The target is a restriction endonuclease from Bacteroidota, possibly a single domain of it.

Target sequence: MFTVKVEKRIIRHCKTVLETHNFGNRFTANGTKDQQLTGIIGQSVVMSFFDLGLMDGLGGCDLGVDLIVNNKTIDVKTMGRTTDVKKSYTNNFIKLQDYFKTDIYIFCSYHKNKEELTVCGWIDKDTFITKRRYFPKGTIRTRTNQTTFTTFTDLFEIDNCHLNTVSNVLDLKKKLNHPLNFNKS

Starting minibinder: DDDDDEGDDTDIFFILARLASGSPNSDELFAPFDDLSPDDFLEALIFFGVPPDARPKIMERYRRWKASQ

Backbone model:
């Protein structure tokens, strides 16, 4: 996995996109609003790796498709973090999104304080289905720091150690464009 | 770790934004929520901050759509 600094102009752009689609003040939405911003940042940065510009929120959203590479649909999922990413870290995936037709997931972590995006790795959907763990709505989960939360919806989880690793932007682009990377998906 | 565990919900947010705009040809956007009860779908509308004034009409459309499936 590798980390890039997110430019402040990209962060400002993504805040503008979020404000354009904002429903107004949401009482519990500070966490959700931060997660939406984090998701928009992750998508925009990964799109920029492929010279696709930034996420603008204005086009018809193809659900579960952030970009297309080598005829494969790719969705970017980004977790907000306040710590540096480890291979033991878990990515959450809201089960409702499993409905979408996606060939490949790219999992990222965004360090809110450092304004850094870590590309943790990628995985094809068939392998994601075999490696993910399932937690139905209402499951009490214990974090590594011994705090707890209750799942508000059905969740999948996948650890970073189960992802196909990438060392830099060029390696990511090469692996997703390489025909042999898709012979099992 | 001290990370948020809610996950990336950006796609769900933009679906609900389109439903809240009142687009007349948006009923296919309910499909991801088919496995939810009406009460659970209302909880999602509240959680994602859909305006209270928009919720009753969205819920009426959702119930009609779900009954037709």
């Amino acid at each position: 996995m590798f980390t890039v600094k997110v430019e402040k102009r990209i962060i400002r752009h993504c805040k503008t996109v979020l404000e354009t689609h904002n429903f107004g003040n949401r009482f519990t939405a500070n966490g959700t609003k931060d997660q939406q911003l984090t998701g928009i940042i992750g998508q925009s940065v990964v799109m920029s790796f492929f010279d696709l510009g930034l996420m603008d929120g204005l086009g018809g959203c193809d659900l579960g498709v952030d970009l297309i590479v080598n005829n494969k649909t790719i969705d970017v999922k980004t977790m907000g973090r306040t710590t540096d990413v480890k291979k033991s870290y878990t990515n959450n995936f809201i089960k409702l999104q499993d409905y979408f037709k996606t060939d490949i997931y790219i999992f990222c972590s965004y360090h809110k304080n450092k304004e850094e995006l870590t590309v943790c790795g990628w995985i094809d959907k068939d392998t994601f289905i075999t490696k993910r763990r399932y937690f139905p709505k209402g499951t009490i989960r214990t974090r590594t720091n011994q705090t707890t939360f209750t799942t508000f919806t059905d969740l999948f989880e996948i650890d970073n150690c189960h992802l196909n690793t990438v060392s830099n932007v060029l390696d990511l682009k090469k692996k997703l464009n390489h025909p042999l990377n898709f012979n099992k998906s | 770790d001290d990370d948020d565990d809610e996950g990336d919900d950006t796609d769900i947010f933009f679906i609900l934004a389109r439903l809240a705009s009142g687009s007349p040809n948006s009923d296919e956007l309910f499909a991801p929520f088919d496995d939810l009860s009406p009460d659970d779908f209302l909880e999602a509308l509240i959680f994602f901050g859909v305006p209270p004034d928009a919720r009753p009409k969205i819920m009426e459309r959702y119930r009609r759509w779900k009954a037709s499936q």

All structures and changes in binding described here were predicted by computer, not measured.

## Trial 1: D8N

Next to the starting design, which served as the first reference, the D8N variant was predicted to bind worse. The binder's loop residue Asp8 had rested against target Lys77 and hydrogen-bonded to Thr78 and Gln97. Asn8 kept the Thr78 bond but traded Lys77 and Gln97 for Gln35 and Thr38. A negative charge beside the lysine may have helped position the loop.

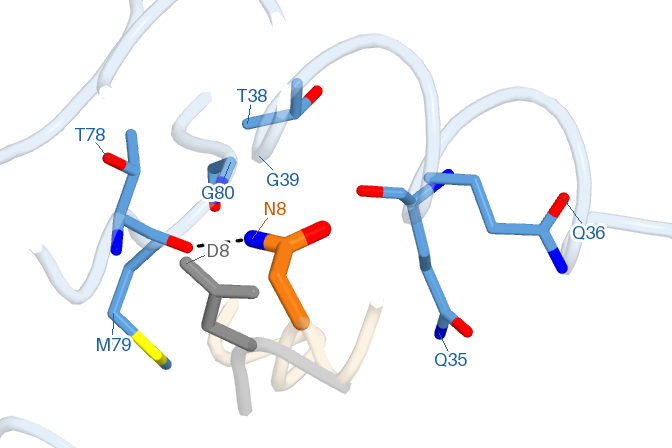
D8N near target Gln35, Thr38 and Thr78, with the old side chain gray, the new one orange and target residues blue. The close-ups each come from a single predicted structure, whose polar contacts are dashed; the text goes by what most predictions agree on, which may be fewer bonds.

## Trial 2: I12E+E43I

Following I12E+E43I, the binder was expected to bind far less tightly, and no reliable complex emerged. Ile12, in its first helix, had packed against target Ile94, Leu96 and Gln97, while Glu43, in its third, had formed a salt bridge with target Lys137. Putting a charge on a largely nonpolar patch and removing an ion pair could each have been costly.

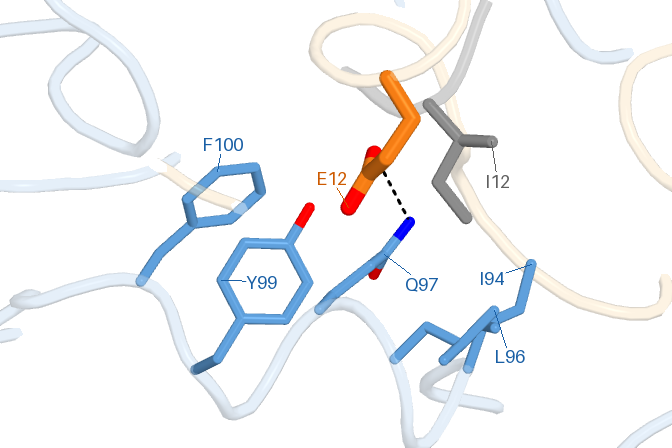
I12E with target Ile94, Leu96, Gln97 and Phe100.

## Trial 3: A17S+G49L

The A17S+G49L variant looked like a much worse binder in the prediction, and its placement was uncertain. The binder's Ala17 had lain against target Phe23, and its loop residue Gly49 had grazed Phe23 and Arg26. Serine may have been too polar for the ring, or leucine may have strained a loop that needed glycine's flexibility.

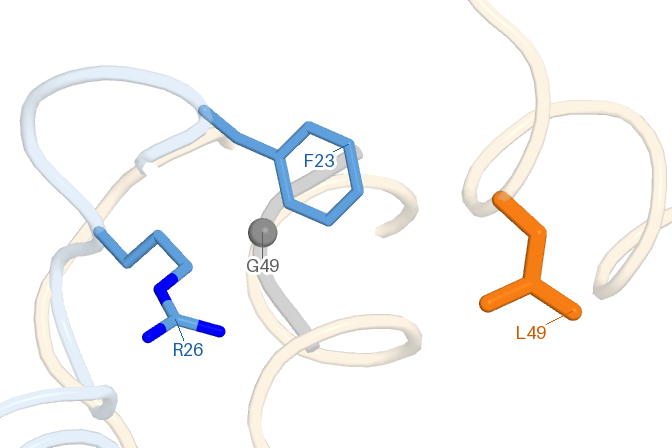
G49L laid onto the reference pose, beside target Phe23 and Arg26.

## Trial 4: F13L+F33E

Predicted binding deteriorated sharply after F13L+F33E, leaving no dependable model of the complex. The binder's Phe13 had nestled among target Leu18, His21, Phe23 and Gln36, and its Phe33 had covered target Leu96. Both aromatic rings were lost together, so the shrinkage at one site could not be separated from the new charge at the other.

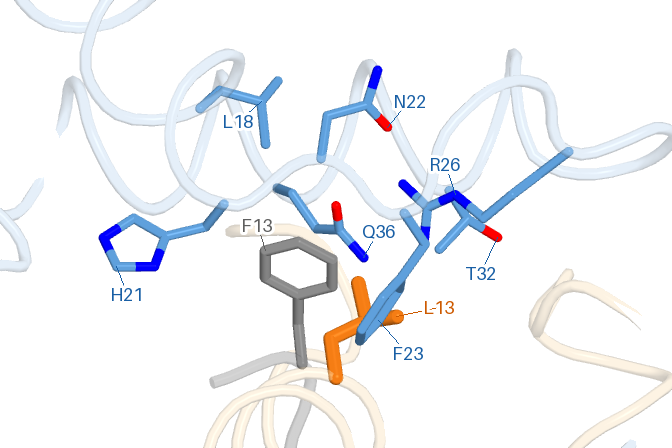
F13L laid onto the reference pose, among target Leu18, His21, Phe23 and Gln36.

## Trial 5: P32D

After P32D, the binder was predicted to hold the target more loosely than the reference did. Pro32, in the loop after its second helix, had sat against target Tyr99 and Phe100. The variant could not be placed with confidence, but aspartate probably suited these aromatic faces less than a rigid, nonpolar ring did.

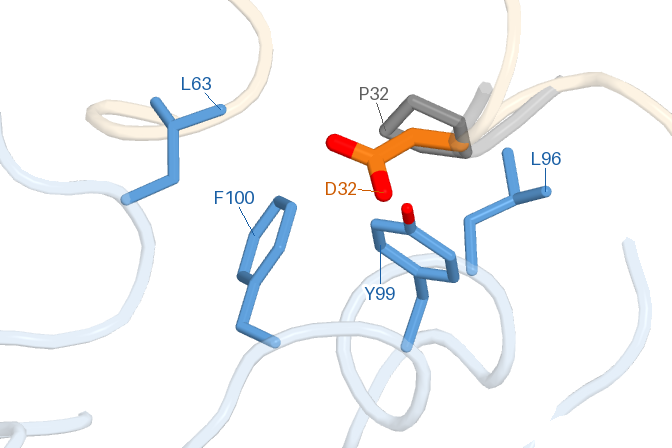
P32D laid onto the reference pose, near target Tyr99 and Phe100.

## Trial 6: D11P+I15L

The binder bearing D11P+I15L underperformed the reference in predicted binding. Its Asp11, in the first helix, had paired with target Lys77 while lying close to the like-charged Asp66 and Asp75. Pro11 gave up both attraction and repulsion, packing against target Gly64, Gln97 and Phe100. Binder Leu15 kept isoleucine's contact with Phe100 but lost Leu63. New salt bridges elsewhere evidently did not compensate.

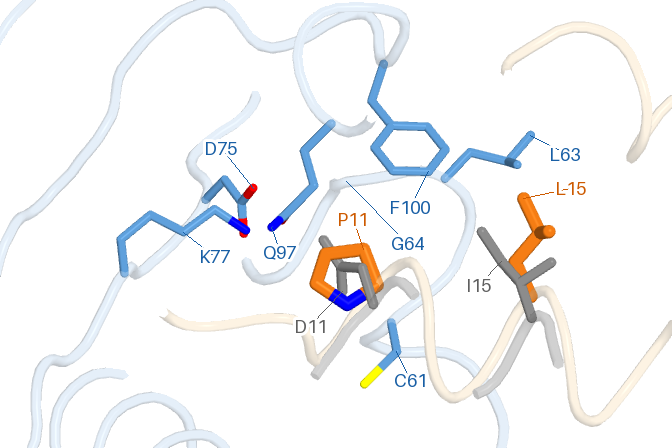
D11P+I15L with target Leu63, Gly64, Asp75, Lys77 and Phe100.

## Trial 7: D3N+D8S

Compared with the reference, the D3N+D8S variant was modelled as a weaker binder. Its Asn3 lay against target Arg81, without aspartate's hydrogen bond to the Thr82 backbone. Its Ser8 bonded to target Thr78 backbone to backbone, losing Lys77 and Gln97. As with D8N, removing negative charge near basic target residues may have unsettled the loop.

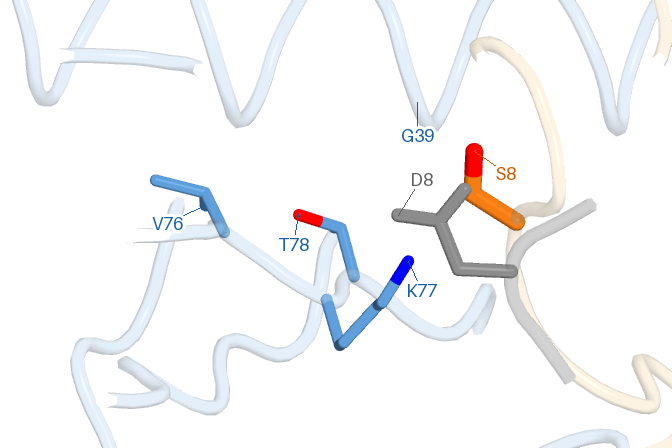
D8S beside target Val76, Lys77 and Thr78.

## Trial 8: D2P

Following D2P, the binder was expected to bind more tightly, and this variant became the reference. Near the binder's N-terminus, Asp2 had only brushed target Asn145, whereas Pro2 packed against both Tyr89 and Asn145. Neighboring Asp1 gained a salt bridge with target Arg81 and hydrogen bonds to Thr90 and Thr144. Proline plausibly stiffened the tail in a shape that presented Asp1 well.

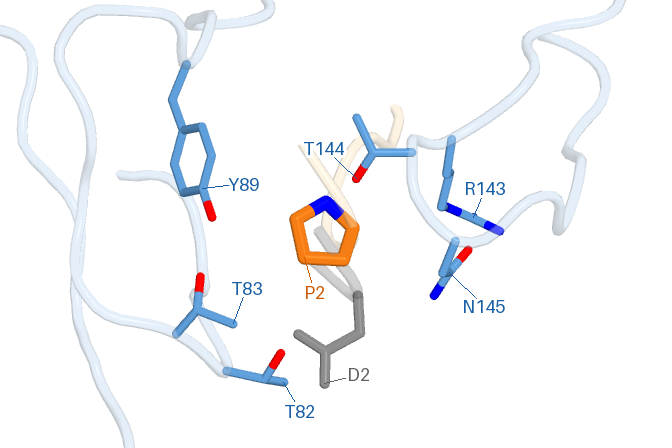
D2P with target Tyr89, Thr144 and Asn145.

## Trial 9: L16H+I46V

The L16H+I46V variant looked far weaker than the new reference in the prediction, with no trustworthy binding position. Binder Leu16 had packed against target Phe23, while Ile46, in the third helix, had scarcely reached target Phe27. Polar histidine may have spoiled the Phe23 contact, though valine could also have loosened the binder's own packing.

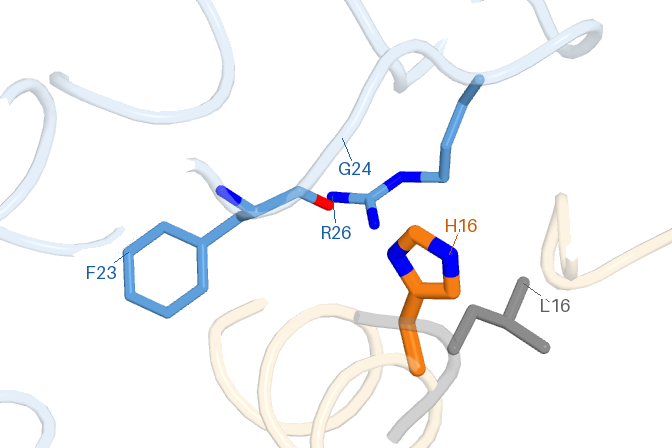
L16H near target Phe23, Gly24 and Arg26.

## Trial 10: D4Y+I12K

Computed binding fell steeply after D4Y+I12K, and the complex was too uncertain to interpret. The binder's Asp4 had formed a salt bridge with target Arg141 and hydrogen bonds with Asn92 and Arg143, and tyrosine could not supply that charge. Lys12 put a charge where the binder had met target Ile94 and Leu96. Both charges had now fared badly there, although always alongside another mutation.

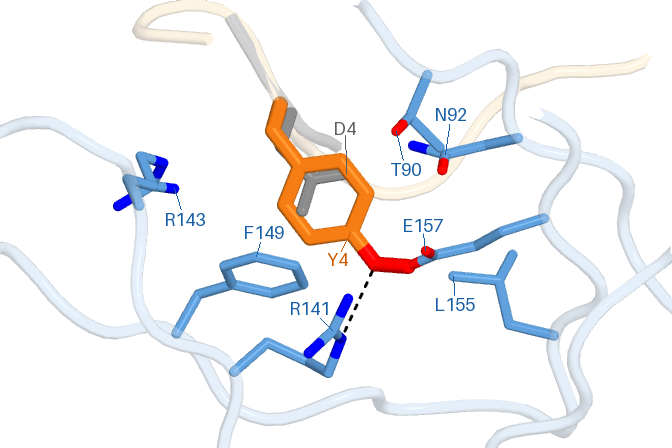
D4Y among target Asn92, Arg141, Arg143 and Phe149.

## Trial 11: P2D+A20N

After P2D+A20N, the binder's predicted grip was looser than the reference's. Its restored Asp2 formed a salt bridge with target Arg81 but lacked proline's packing on Tyr89 and Asn145, and its Asp1 lost the bonds to Thr144. Binder Asn20, like alanine, hardly met target Phe23. Together with trial 8, this pointed to the loss of proline as the likelier cause.

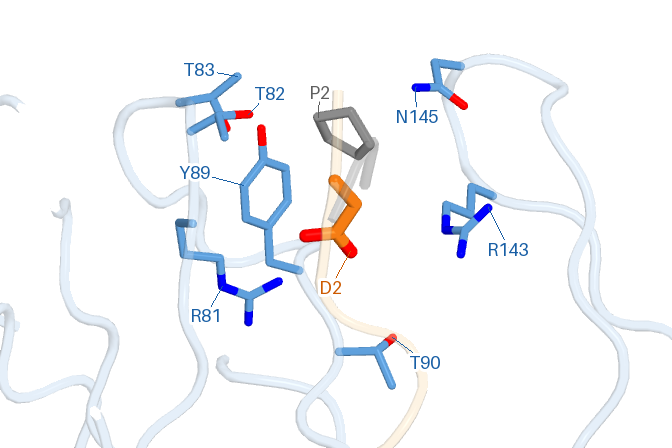
P2D with target Arg81, Tyr89 and Asn145.

## Trial 12: E6Y+I15K

The binder bearing E6Y+I15K fell far short of the reference in predicted binding. Its loop residue Glu6 had lain along target Ile94, Phe149 and Leu155 and hydrogen-bonded to the Phe152 backbone. Tyr6 met only Asn30 and Phe149, and nearby binder residues lost contacts too, suggesting a displaced loop. Binder Lys15 still touched target Phe100 but brought a charge to it.

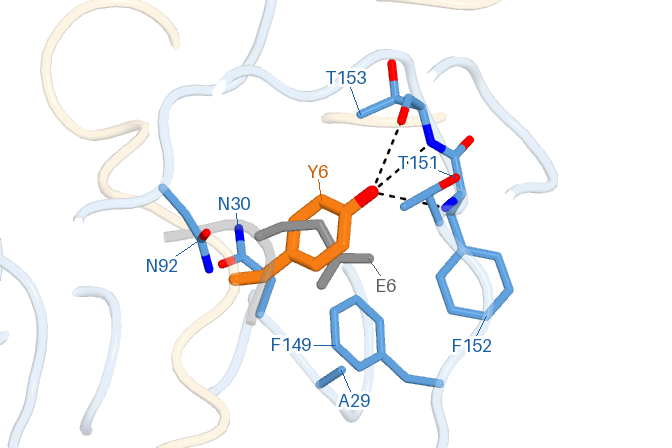
E6Y near target Asn30, Phe149 and Phe152.

## Trial 13: D11R+A17I

Next to the reference, the D11R+A17I variant was predicted to bind better, and both mutations were carried forward. Binder Arg11 formed salt bridges with target Asp66 and Asp75 and a hydrogen bond to the Gly64 backbone. Matching this acidic pair probably outweighed the new repulsion from Lys77. Binder Ile17 extended alanine's contact with target Phe23 to His21. Neither mutation was tested alone.

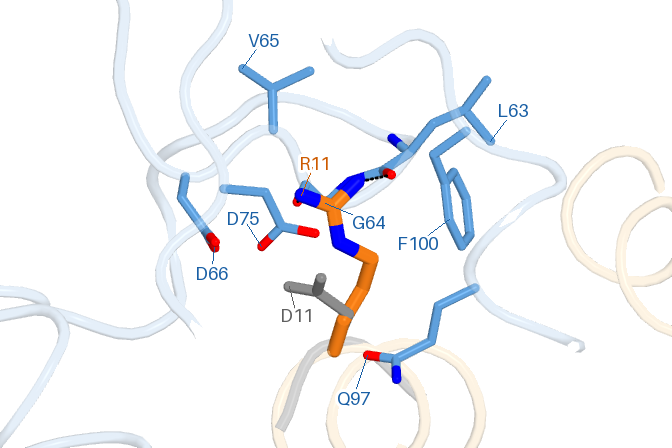
D11R with target Gly64, Asp66, Asp75 and Phe100.

## Trial 14: E6A

Following E6A, the binder was expected to bind less tightly. Its Glu6 had packed against target Phe149 and Phe152, whereas Ala6 only skimmed Asn92, Ile94 and Leu155. Binder Asp4 also lost its salt bridge to target Arg141. Since tyrosine had not helped either, glutamate's combination of reach and flexibility seemed to support the surrounding loop.

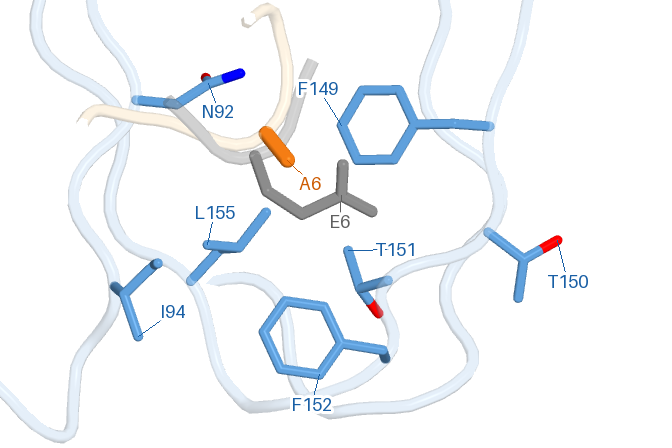
E6A near target Ile94, Phe149, Phe152 and Leu155.

## Trial 15: F14Y+L29Q

The F14Y+L29Q variant appeared to be a much poorer binder, with no reliable predicted complex. Binder Phe14 had fitted among target His21, Ile40, Met55 and Gly57, and Leu29, in the second helix, had touched target Leu63. Both mutations added polar groups to mostly nonpolar contacts, and either could have been responsible.

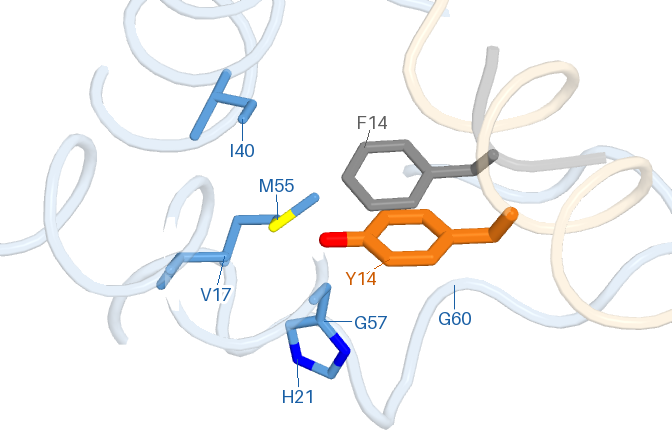
F14Y among target His21, Ile40, Met55 and Gly57.

## Trial 16: I12L+F47Y

Predicted binding improved after I12L+F47Y, and this variant became the reference. Binder Leu12 kept the contacts with target Ile94, Leu96 and Gln97 and also reached Phe100. Tyr47, in the binder's third helix, packed on target Phe152 as phenylalanine had, and binder Asp9 gained a hydrogen bond to target Gln36. Leucine's broader nonpolar fit was a plausible explanation, though it was not isolated.

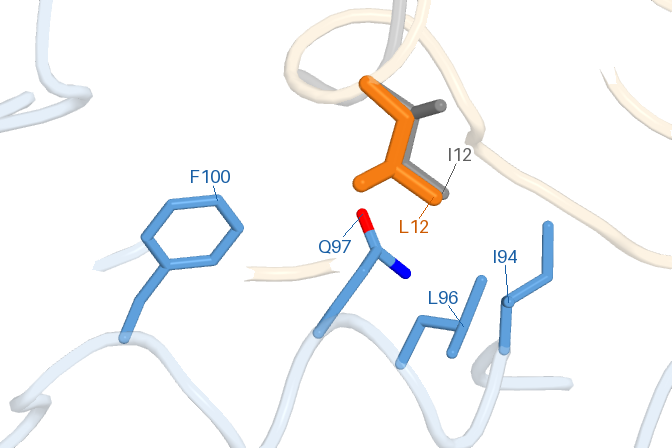
I12L with target Ile94, Leu96, Gln97 and Phe100.

## Trial 17: G7Y+D8W

After G7Y+D8W, the binder was modelled as holding the target more loosely. Its Tyr7 packed against target Ile94, Phe149, Phe152 and Leu155, which glycine had not reached. However, its Trp8 left target Lys77, Thr78 and Gln97 for Gln35 and Gln36, and its Asp1 lost Arg81. The bulky pair apparently rearranged the loop, gaining packing at the expense of polar anchors.

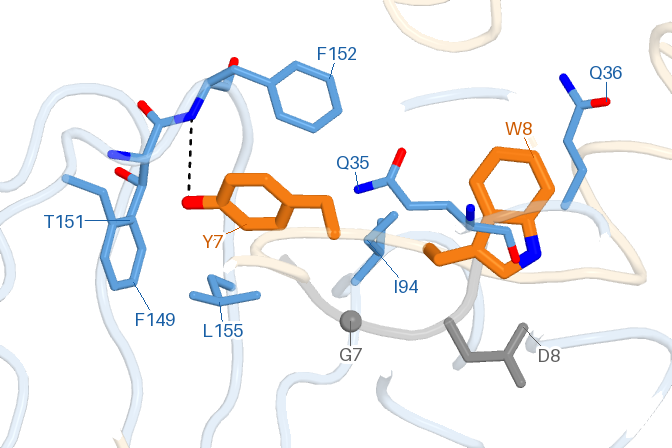
G7Y+D8W with target Gln35, Gln36, Ile94, Phe149 and Phe152.

## The best design

The trial 16 variant was best overall, carrying D2P+D11R+I12L+A17I+F47Y. It was predicted to bind far better than the starting design, through a confidently modelled interface.

Final sequence: DPDDDEGDDTRLFFILIRLASGSPNSDELFAPFDDLSPDDFLEALIYFGVPPDARPKIMERYRRWKASQ

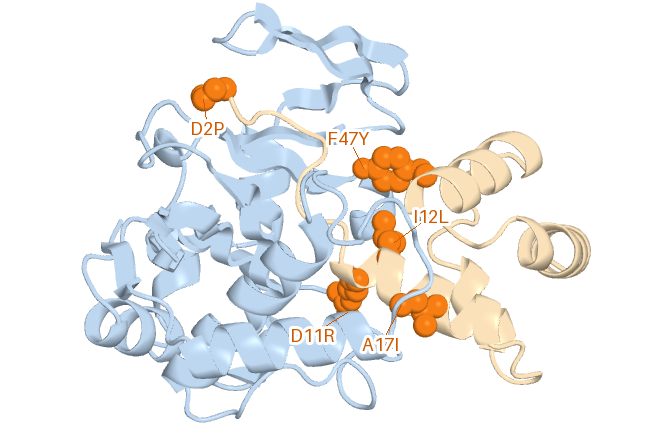
The final complex, with the target pale blue, the binder pale orange and the changed side chains as orange spheres.

## What the target wanted

The predictions favored an acidic N-terminal loop on the binder, with Asp1 at target Arg81, Asp4 at Arg141, Glu6 along Phe149 and Phe152, and Asp8 beside Lys77 and Thr78. Proline at position 2 seemed to help shape that loop, and the best design placed Arg11 at the acidic site around target Asp75.

The rest of the favored interface was mainly nonpolar. Binder Leu12 covered target Ile94, Leu96 and Phe100, Phe13 and Ile17 met Phe23, and Phe14 sat against Ile40 and Met55. Beyond the first helix, binder Leu29 met target Leu63, Pro32 lay on Tyr99 and Phe100, Phe33 on Leu96, and Tyr47 on Phe152.

The predictions argued against replacing binder Asp8, shortening Glu6, putting bulky aromatics into the acidic loop, or adding charged or polar groups at most of the nonpolar contacts. The clearest evidence came from D2P, D8N, E6A and P32D, each tested alone; the other preferences were inferred from paired mutations and modelled contacts.